User: The target is a biotin/lipoyl-binding protein from Flavobacteriaceae: MEKKGTTSTQTETKLEKGKTQSIFLPTTGNQRGFILTKWYVKPGDIVKSGDVICEIENKKITMEFETFYSGKIVNTCRLNQKLTNGTEIVKIVGI

The starting design is an antibody Fv: VH: EVQLQESGTELVKPGASVKISCKASGYNFTSYAMHWVKQRPEQGLEWIGYIYLKKGEIKYNEKFKVKATLTADQSSSTAYMQLNSLTSEDSAVYFCKRQRKNGSSSEYWGQGTTLTVSS VL: DIELTQSPSSLSASLGGKVTITCKASQDDLFLLGWYQHKPGKGPRLLIHYISQRPPGIPSRFRGSGSGRDYSFSISNLEGGDIATYYCLQTENGHTFGGGTKLEIK

Folding the sequences together gives this model.
């Protein structure tokens, strides 16, 4: 039986070397009571676009939250942090 | 490069079972959910369920809970979907796709497996 | 189960024009609602997620909005490359696709 593979590839977003990018909860999520409940990364880790960086949850949803940016993790917010008012979840630097 | 290779086209008789495979490469197989989607000709898409080995989770659309069984083999990085008690309503293209269980970003699709159920 | 009723099922529009597609949910206040483009022979392309957010690399002419049960997606300044079928998708409770909208451009 002949097998054929087809995939779609998301475009990776690259930061210029040394440029930082903060990652926030999307503004549509700010009033939904999300709390950061689990980290998958720590400062110093290298990540690619699409990598899960943490889990967040509210009363309705538990979801894996991902980065759109590739680079090195330089800051993270606290475990159990309420995610409101543009709380910075993580900061990534281009490498 | 992330690649998802599905098993080939299947022609089967009513009442039979079929097992469709999706071999993954280019990423850590256990770290992402593998989803299955049904597409009928001239119709939309229906989600069947996912299997997510890192958390030991399998979830089904209630419509497919009896029809489909999802499994995976970590050693071969292959996900499987078995469809039972086939009828003409099961004739469709079946896709595997890699995605987070409750995310909407970063997804990859297999090429589709065409299943034809006829006497 | 969350149902998504997408309309219209097909559209025909002119180059440079604008189209709007709607998706009505059976439950209130979805968050994980997105829109994607599907062309024959190609993998699906995510255009909008989290109701109104564009992933990096998606042109600003693709827009999403909505609240309650009513969600909208629009494409402005239509190009020939926009010929495709478009779907809304929710991923909060399982996955539900809308019925799709086939866009043709004349």
């Amino acid at each position: 039986m002949e097998k054929k593979g087809t995939t779609s590839t998301q475009t990776e977003t690259k930061l210029e070397k040394g440029k930082t990018q903060s990652i926030f909860l999307p503004t549509t999520g700010n009033q939904r009571g999300f709390i950061l409940t689990k980290w998958y990364v720590k400062p110093g880790d290298i990540v690619k676009s699409g990598d899960v960086i943490c889990e967040i949850e509210n009363k309705k949803i538990t979801m894996e939250f991902e980065t759109f940016y590739s680079g090195k993790i330089v800051n993270t917010c606290r475990l159990n942090q309420k995610l409101t008012n543009g709380t910075e979840i993580v900061k990534i630097v281009g490498i | 490069e992330v690649q998802l290779q599905e098993s080939g086209t299947e022609l089967v008789k009513p009442g039979a079972s079929v097992k469709i495979s999706c071999k993954a490469s280019g990423y850590n197989f256990t770290s992402y959910a593998m989803h299955w989607v049904k597409q009928r000709p001239e119709q939309g898409l229906e989600w069947i369920g996912y299997i997510y080995l890192k958390k030991g989770e399998i979830k089904y659309n209630e419509k497919f809970k009896v029809k489909a069984t999802l499994t995976a083999d970590q050693s071969s990085s292959t996900a499987y979907m078995q469809l039972n008690s086939l009828t003409s309503e099961d004739s469709a293209v079946y896709f595997c796709k890699r995605q987070r269980k409750n995310g909407s970003s970063s997804e990859y699709w297999g090429q589709g497996t065409t299943l034809t159920v006829s006497s | 189960d969350i149902e998504l009723t997408q309309s219209p099922s097909s559209l025909s529009a002119s180059l440079g024009g604008k189209v709007t597609i709607t998706c009505k949910a059976s439950q209130d206040d979805l968050f994980l609602l997105g829109w994607y483009q599907h062309k024959p022979g190609k993998g699906p392309r995510l255009l909008i997620h989290y109701i109104s957010q564009r992933p990096p690399g998606i042109p600003s002419r693709f827009r999403g909005s909505g609240s309650g049960r009513d969600y909208s997606f629009s494409i402005s300044n239509l190009e020939g490359g926009d010929i495709a079928t478009y779907y809304c998708l929710q991923t909060e409770n399982g996955h539900t696709f809308g019925g799709g909208t086939k866009l043709e451009i004349k």

How does it sit?

Reply: All structures and binding effects here are computed predictions, not experimental findings. Numbering runs sequentially along each chain.

The third heavy-chain loop lies along the target strand bearing Glu64 and Glu66. Light-chain Phe31, Leu32 and Tyr50 cover a hydrophobic patch around target Pro26, Ile61 and Met63, while light-chain Pro55 and Pro56 meet target Phe68.

User: What about heavy-chain N102R and S105T with light-chain D29G and L30Y?

Reply: Heavy-chain Asn102 and Ser105 hydrogen-bond to target Thr62 and Glu66 respectively, and the light-chain pair bonds through its backbone to target Arg32. This candidate is far less likely to bind, by the model, and is dropped. No reliable pose emerges to explain why.

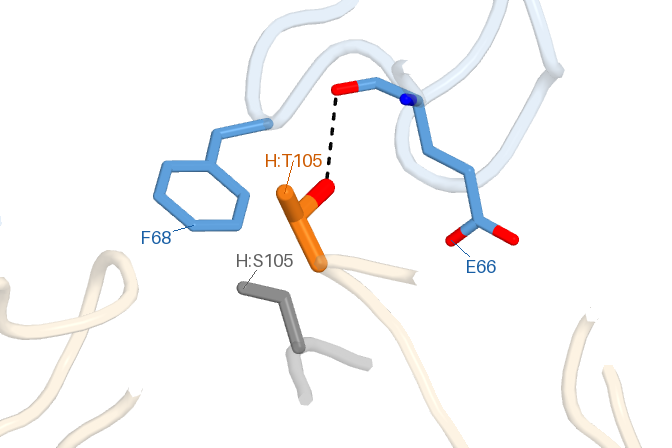
Heavy-chain S105T, with the old side chain gray, the new orange, and target Glu66 and Phe68 blue. In every panel, a dashed line is a polar contact in that particular model; some don't hold up in repeat predictions, and the text doesn't count them.

User: And heavy-chain G103S, S106F and E107Q?

Reply: Gly103 has no stable contact, while Ser106 and Glu107 only graze the target around its Gln10. The modelled interaction gets stronger, making this the best design so far.

Heavy-chain Phe106 nestles against target Gln10, Ser49, Gly50 and Glu66 through Phe68. Heavy-chain Ser103 hydrogen-bonds to target Glu66, and heavy-chain Gln107 pairs backbones with target Thr9. Burying a ring and removing a negative charge near an acidic strand may both help. All three substitutions carry forward.

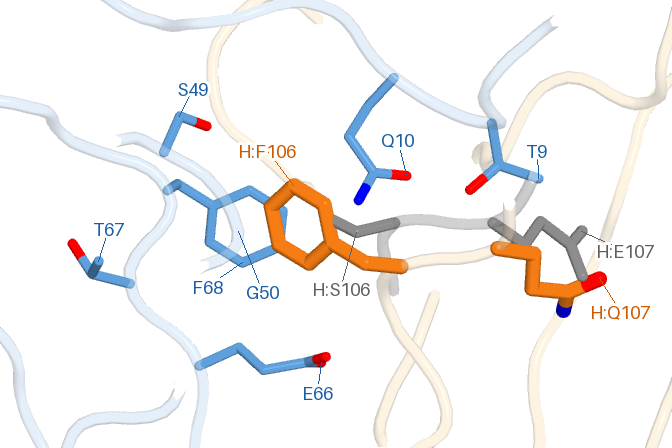
Heavy-chain S106F and E107Q with target Thr9, Gln10, Glu66 and Phe68.

User: How about heavy-chain S103N and Y108H with light-chain D29E and P56W?

Reply: In that order, the existing residues contact target Glu66, Ser8, Lys60 and Phe68, among others. The candidate comes out behind in the prediction. Heavy-chain Asn103 trades its hydrogen bond for contact with target Met63, and light-chain Trp56 leaves target Phe68 and Tyr69. Compact proline may fit that aromatic surface better.

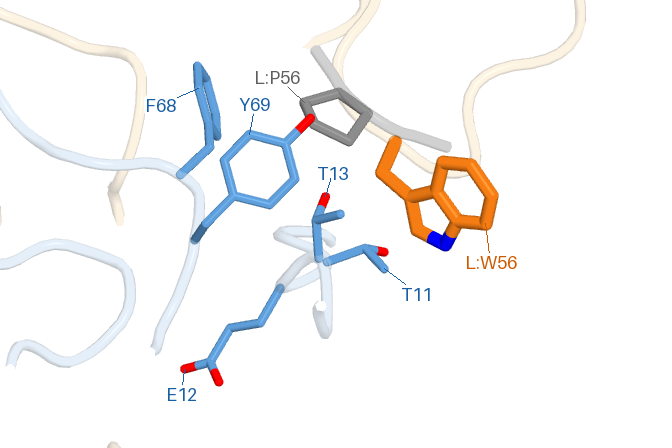
Light-chain P56W with target Thr13, Phe68 and Tyr69.

User: What do heavy-chain S103D and light-chain L30A and Y50M do?

Reply: Heavy-chain Ser103 bonds to target Glu66, the light-chain Leu30 backbone bonds to target Arg32, and light-chain Tyr50 covers target Pro26, Met63 and Phe65. These substitutions are expected to reduce affinity sharply. The aspartate sits near target Glu66, probably repelling it, and the light-chain pair loses target Arg32 and Phe65.

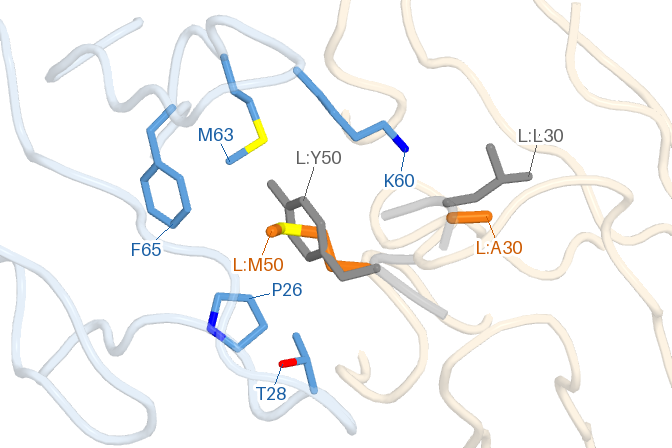
Light-chain Y50M and L30A with target Pro26, Lys60, Met63 and Phe65.

User: And heavy-chain N102P and F106P with light-chain F31K?

Reply: Heavy-chain Asn102 and Phe106 make backbone hydrogen bonds to target Glu64 and Glu66, and light-chain Phe31 covers the hydrophobic patch. The modelled interaction gets much weaker, with no dependable pose. Proline cannot donate a backbone hydrogen bond and lysine is costly to bury, so either could contribute.

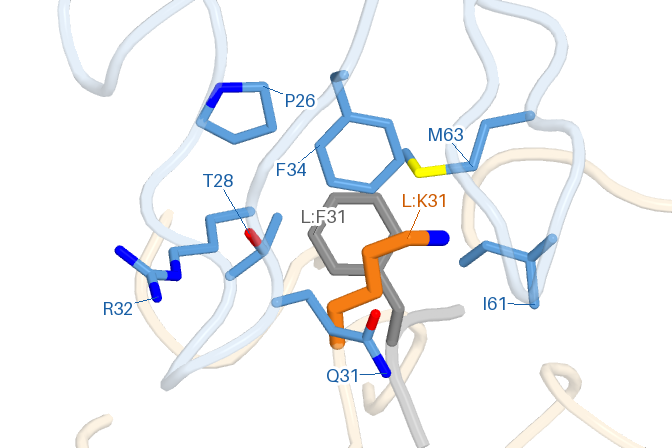
Light-chain F31K with target Phe34, Ile61 and Met63.

User: What of heavy-chain R100F, N102P and S105G with light-chain F31K?

Reply: Besides the heavy-chain Asn102 and light-chain Phe31 contacts just described, heavy-chain Arg100 forms a salt bridge with target Glu64, and the heavy-chain Ser105 backbone bonds to target Thr9. This is expected to be a far weaker binder. Its placement is uncertain; suspicion falls on the repeated proline and lysine, though neither is isolated.

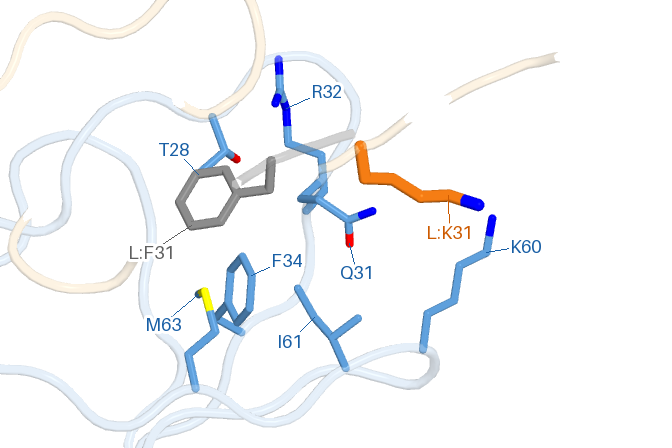
Light-chain F31K with target Thr28, Phe34 and Met63.

User: How do heavy-chain F106I and Y108L fare with light-chain F31L and Y50R?

Reply: Heavy-chain Phe106 lies by target Phe68, heavy-chain Tyr108 touches target Thr6 and Ser8, and both light-chain rings meet target Met63. The prediction puts this far behind. The pose shifts, both heavy-chain replacements lose stable contact, and light-chain Arg50 retains only target Phe65. Removing so many rings probably costs too much packing.

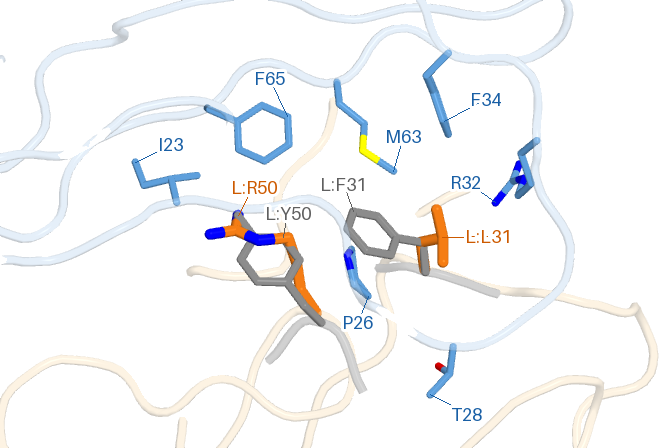
Light-chain F31L and Y50R near target Pro26, Met63 and Phe65, with the old binder overlaid on the new pose.

User: And heavy-chain R100G with light-chain L32I and P55V?

Reply: The arginine contacts target Val52 and Glu64, the leucine target Ile61 and Met63, and the proline target Phe68. Predicted binding is about unchanged, so the best design so far stands.

Both light-chain replacements keep their contacts. The salt bridge and some backbone bonds go, but heavy-chain Gly100 bonds to target Glu66 and heavy-chain Tyr32 reaches target Val52, perhaps compensating.

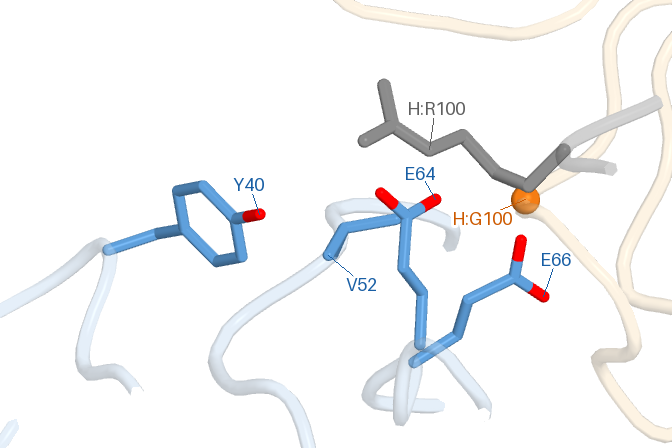
Heavy-chain R100G with target Tyr40, Val52, Glu64 and Glu66.

User: What about heavy-chain N102F and F106P with light-chain D29I and L30I?

Reply: The heavy-chain pair grips the acidic strand, and the light-chain pair makes backbone bonds to target Arg32. By the model, binding becomes much less likely. The binder shifts, heavy-chain Pro106 touches only target Glu66 and Phe68, and hydrogen bonds to the strand disappear, suggesting a poorly seated loop.

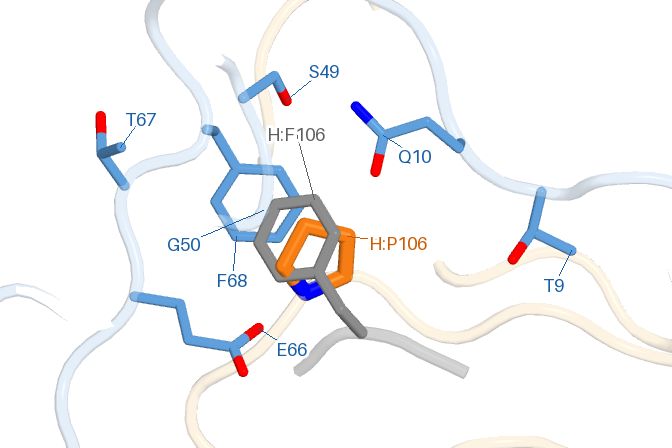
Heavy-chain F106P with target Gln10, Ser49, Glu66 and Phe68.

User: And heavy-chain A33V and S104G with light-chain F31I and S52T?

Reply: Neither heavy-chain residue has a lasting contact. Light-chain Phe31 covers the hydrophobic patch, and light-chain Ser52 brushes target Thr27 and Thr28. The candidate comes out ahead in the prediction and becomes the best design so far, carrying all four forward.

Light-chain Ile31 stays hydrophobic, meeting target Thr28, Gln31, Phe34 and Met63, while the others make little or no contact. Glycine might ease the loop's turn, but the contacts do not clearly explain the gain.

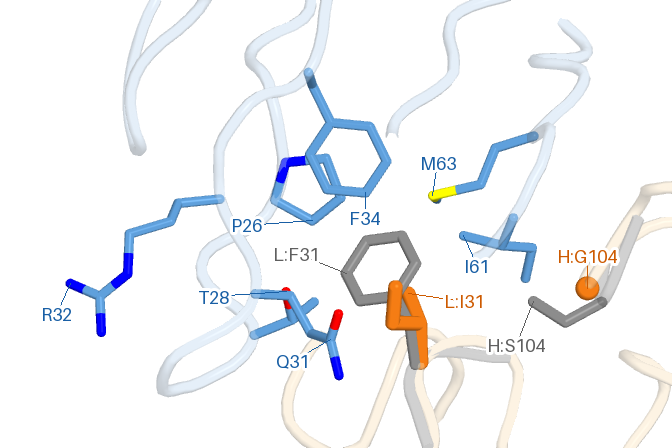
Light-chain F31I and heavy-chain S104G with target Thr28, Gln31, Phe34 and Met63.

User: What follows from heavy-chain R100K, S103N and Q107H with light-chain L30E?

Reply: The heavy-chain residues hydrogen-bond to target Tyr40, Glu66 and Thr9 respectively, and light-chain Leu30 skims target Lys60. Expected affinity falls steeply. The Tyr40 and Glu66 bonds go, and light-chain Ile31 and Leu32 lose some packing. The added charge may unsettle their loop.

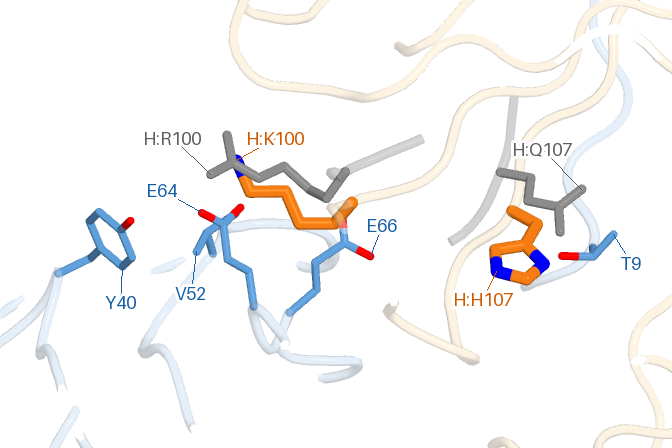
Heavy-chain R100K and Q107H with target Thr9, Tyr40 and Glu64.

User: How about heavy-chain K101H with light-chain L32V and E92W?

Reply: The lysine grazes target Glu64, and both light-chain residues touch target Ile61. The modelled interaction weakens greatly. Light-chain Val32 hardly reaches target Met63, which light-chain Trp92 now contacts, and heavy-chain Phe106 loses some packing in a shifted pose. Redistributing bulk may tip the binder.

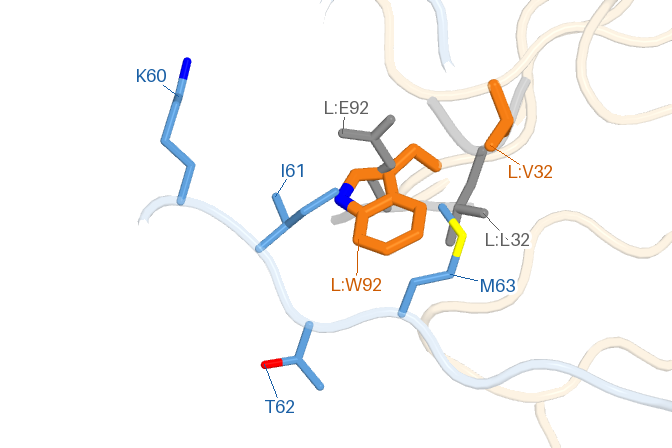
Light-chain E92W and L32V with target Ile61 and Met63.

User: And heavy-chain S103F and Y108H with light-chain L30Y and Y50F?

Reply: The serine bonds to target Glu66 and the leucine skims target Lys60. Heavy-chain Tyr108 touches target Thr6 and Ser8, and light-chain Tyr50 target Pro26 and Met63. A weaker binder is expected. Both tyrosine replacements keep their contacts, but heavy-chain positions 103 and 106 lose hydrogen bonds to target Glu66, which added packing may not repay.

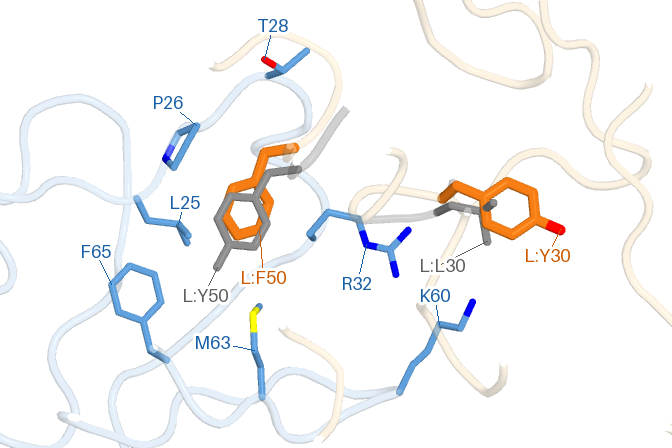
Light-chain Y50F and L30Y with target Pro26, Lys60 and Met63.

User: What of heavy-chain S105N and Y108F with light-chain L32F and Y50F?

Reply: The heavy-chain pair contacts the target's N-terminal stretch, and the light-chain pair shares target Met63. This falls behind in the prediction. The light-chain rings add target Phe34 and Phe65, but light-chain Ile31 loses target Met63, possibly through crowding, and heavy-chain Phe106 loses its backbone bond.

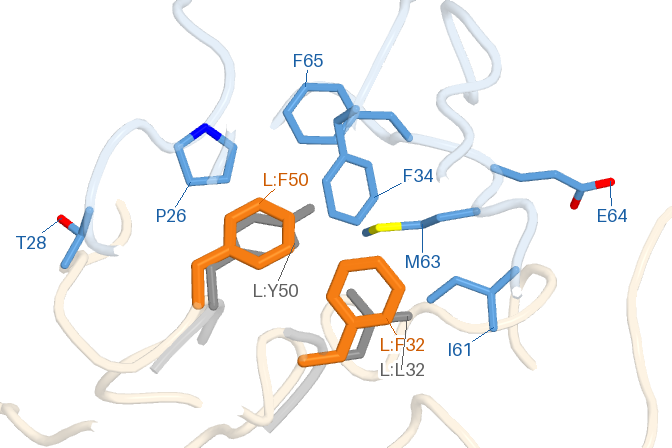
Light-chain Y50F and L32F with target Phe34, Met63 and Phe65.

User: And heavy-chain F106Y and Q107F with light-chain D29E and L32F?

Reply: The existing residues' partners include target Phe68, Thr9, Lys60 and Ile61, respectively. The model makes this much less likely to bind. Light-chain Phe32 keeps its contacts, but the other replacements scarcely reach the target. Tyrosine's hydroxyl may not fit, or the neighbouring new ring may displace it.

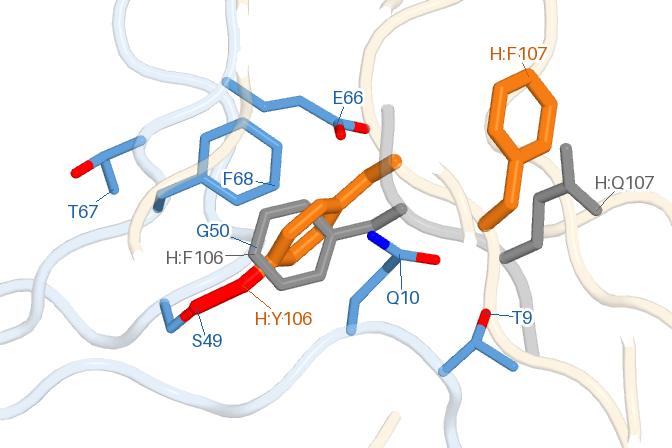
Heavy-chain F106Y and Q107F with target Thr9, Gln10 and Glu66.

User: What about heavy-chain R100N and F106H with light-chain P55F and P56V?

Reply: Both heavy-chain residues lie against the acidic strand, and both prolines touch target Phe68. The substitutions are expected to reduce affinity. The light-chain contacts persist, but heavy-chain Asn100 keeps only target Val52, heavy-chain His106 exchanges some packing for hydrogen bonds, and heavy-chain Gln107 loses its bonds to target Thr9. These losses probably add up.

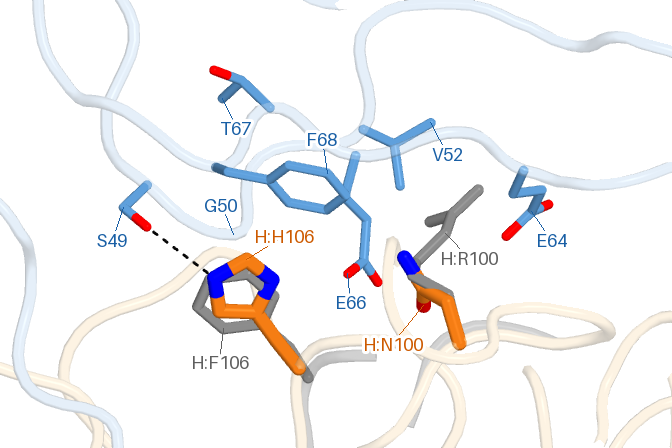
Heavy-chain F106H and R100N with target Ser49, Val52, Glu64 and Glu66.

User: Which design is best overall?

Reply: It combines heavy-chain A33V, G103S, S104G, S106F and E107Q with light-chain F31I and S52T: VH: EVQLQESGTELVKPGASVKISCKASGYNFTSYVMHWVKQRPEQGLEWIGYIYLKKGEIKYNEKFKVKATLTADQSSSTAYMQLNSLTSEDSAVYFCKRQRKNSGSFQYWGQGTTLTVSS VL: DIELTQSPSSLSASLGGKVTITCKASQDDLILLGWYQHKPGKGPRLLIHYITQRPPGIPSRFRGSGSGRDYSFSISNLEGGDIATYYCLQTENGHTFGGGTKLEIK

It is expected to be a much stronger binder than the start, with moderate confidence in the modelled interface.

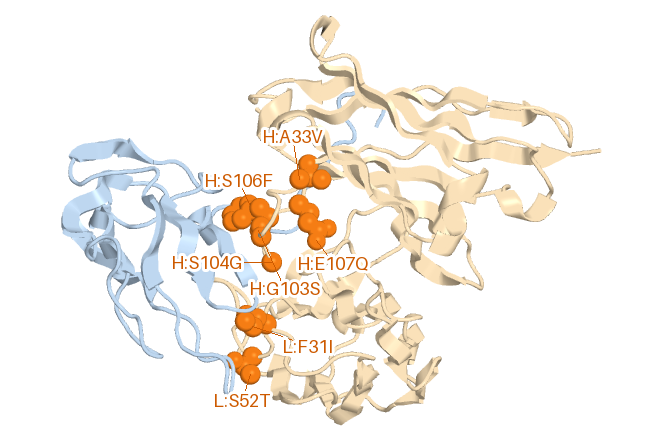
The final complex, target pale blue and binder pale orange, with side chains that differ from the start as orange spheres.

User: What does this target want from a binder?

Reply: The substitutions came in groups, so individual preferences are inferences. The predictions favor a heavy-chain loop that follows the acidic strand, with Asn102 pairing backbones with target Glu64, small polar Ser103 bonding to target Glu66, and Phe106 packed beside target Gly50 and Phe68. Neutral heavy-chain Gln107 meets target Thr9, while the heavy-chain Arg100 salt bridge appears replaceable.

They also favor medium-sized hydrophobic residues at light-chain 31 and 32 and light-chain Tyr50 around target Met63, with light-chain Pro56 against target Phe68. They disfavor prolines at heavy-chain 102 and 106, negative charge beside target Glu66, and charge or extra bulk on the hydrophobic patch.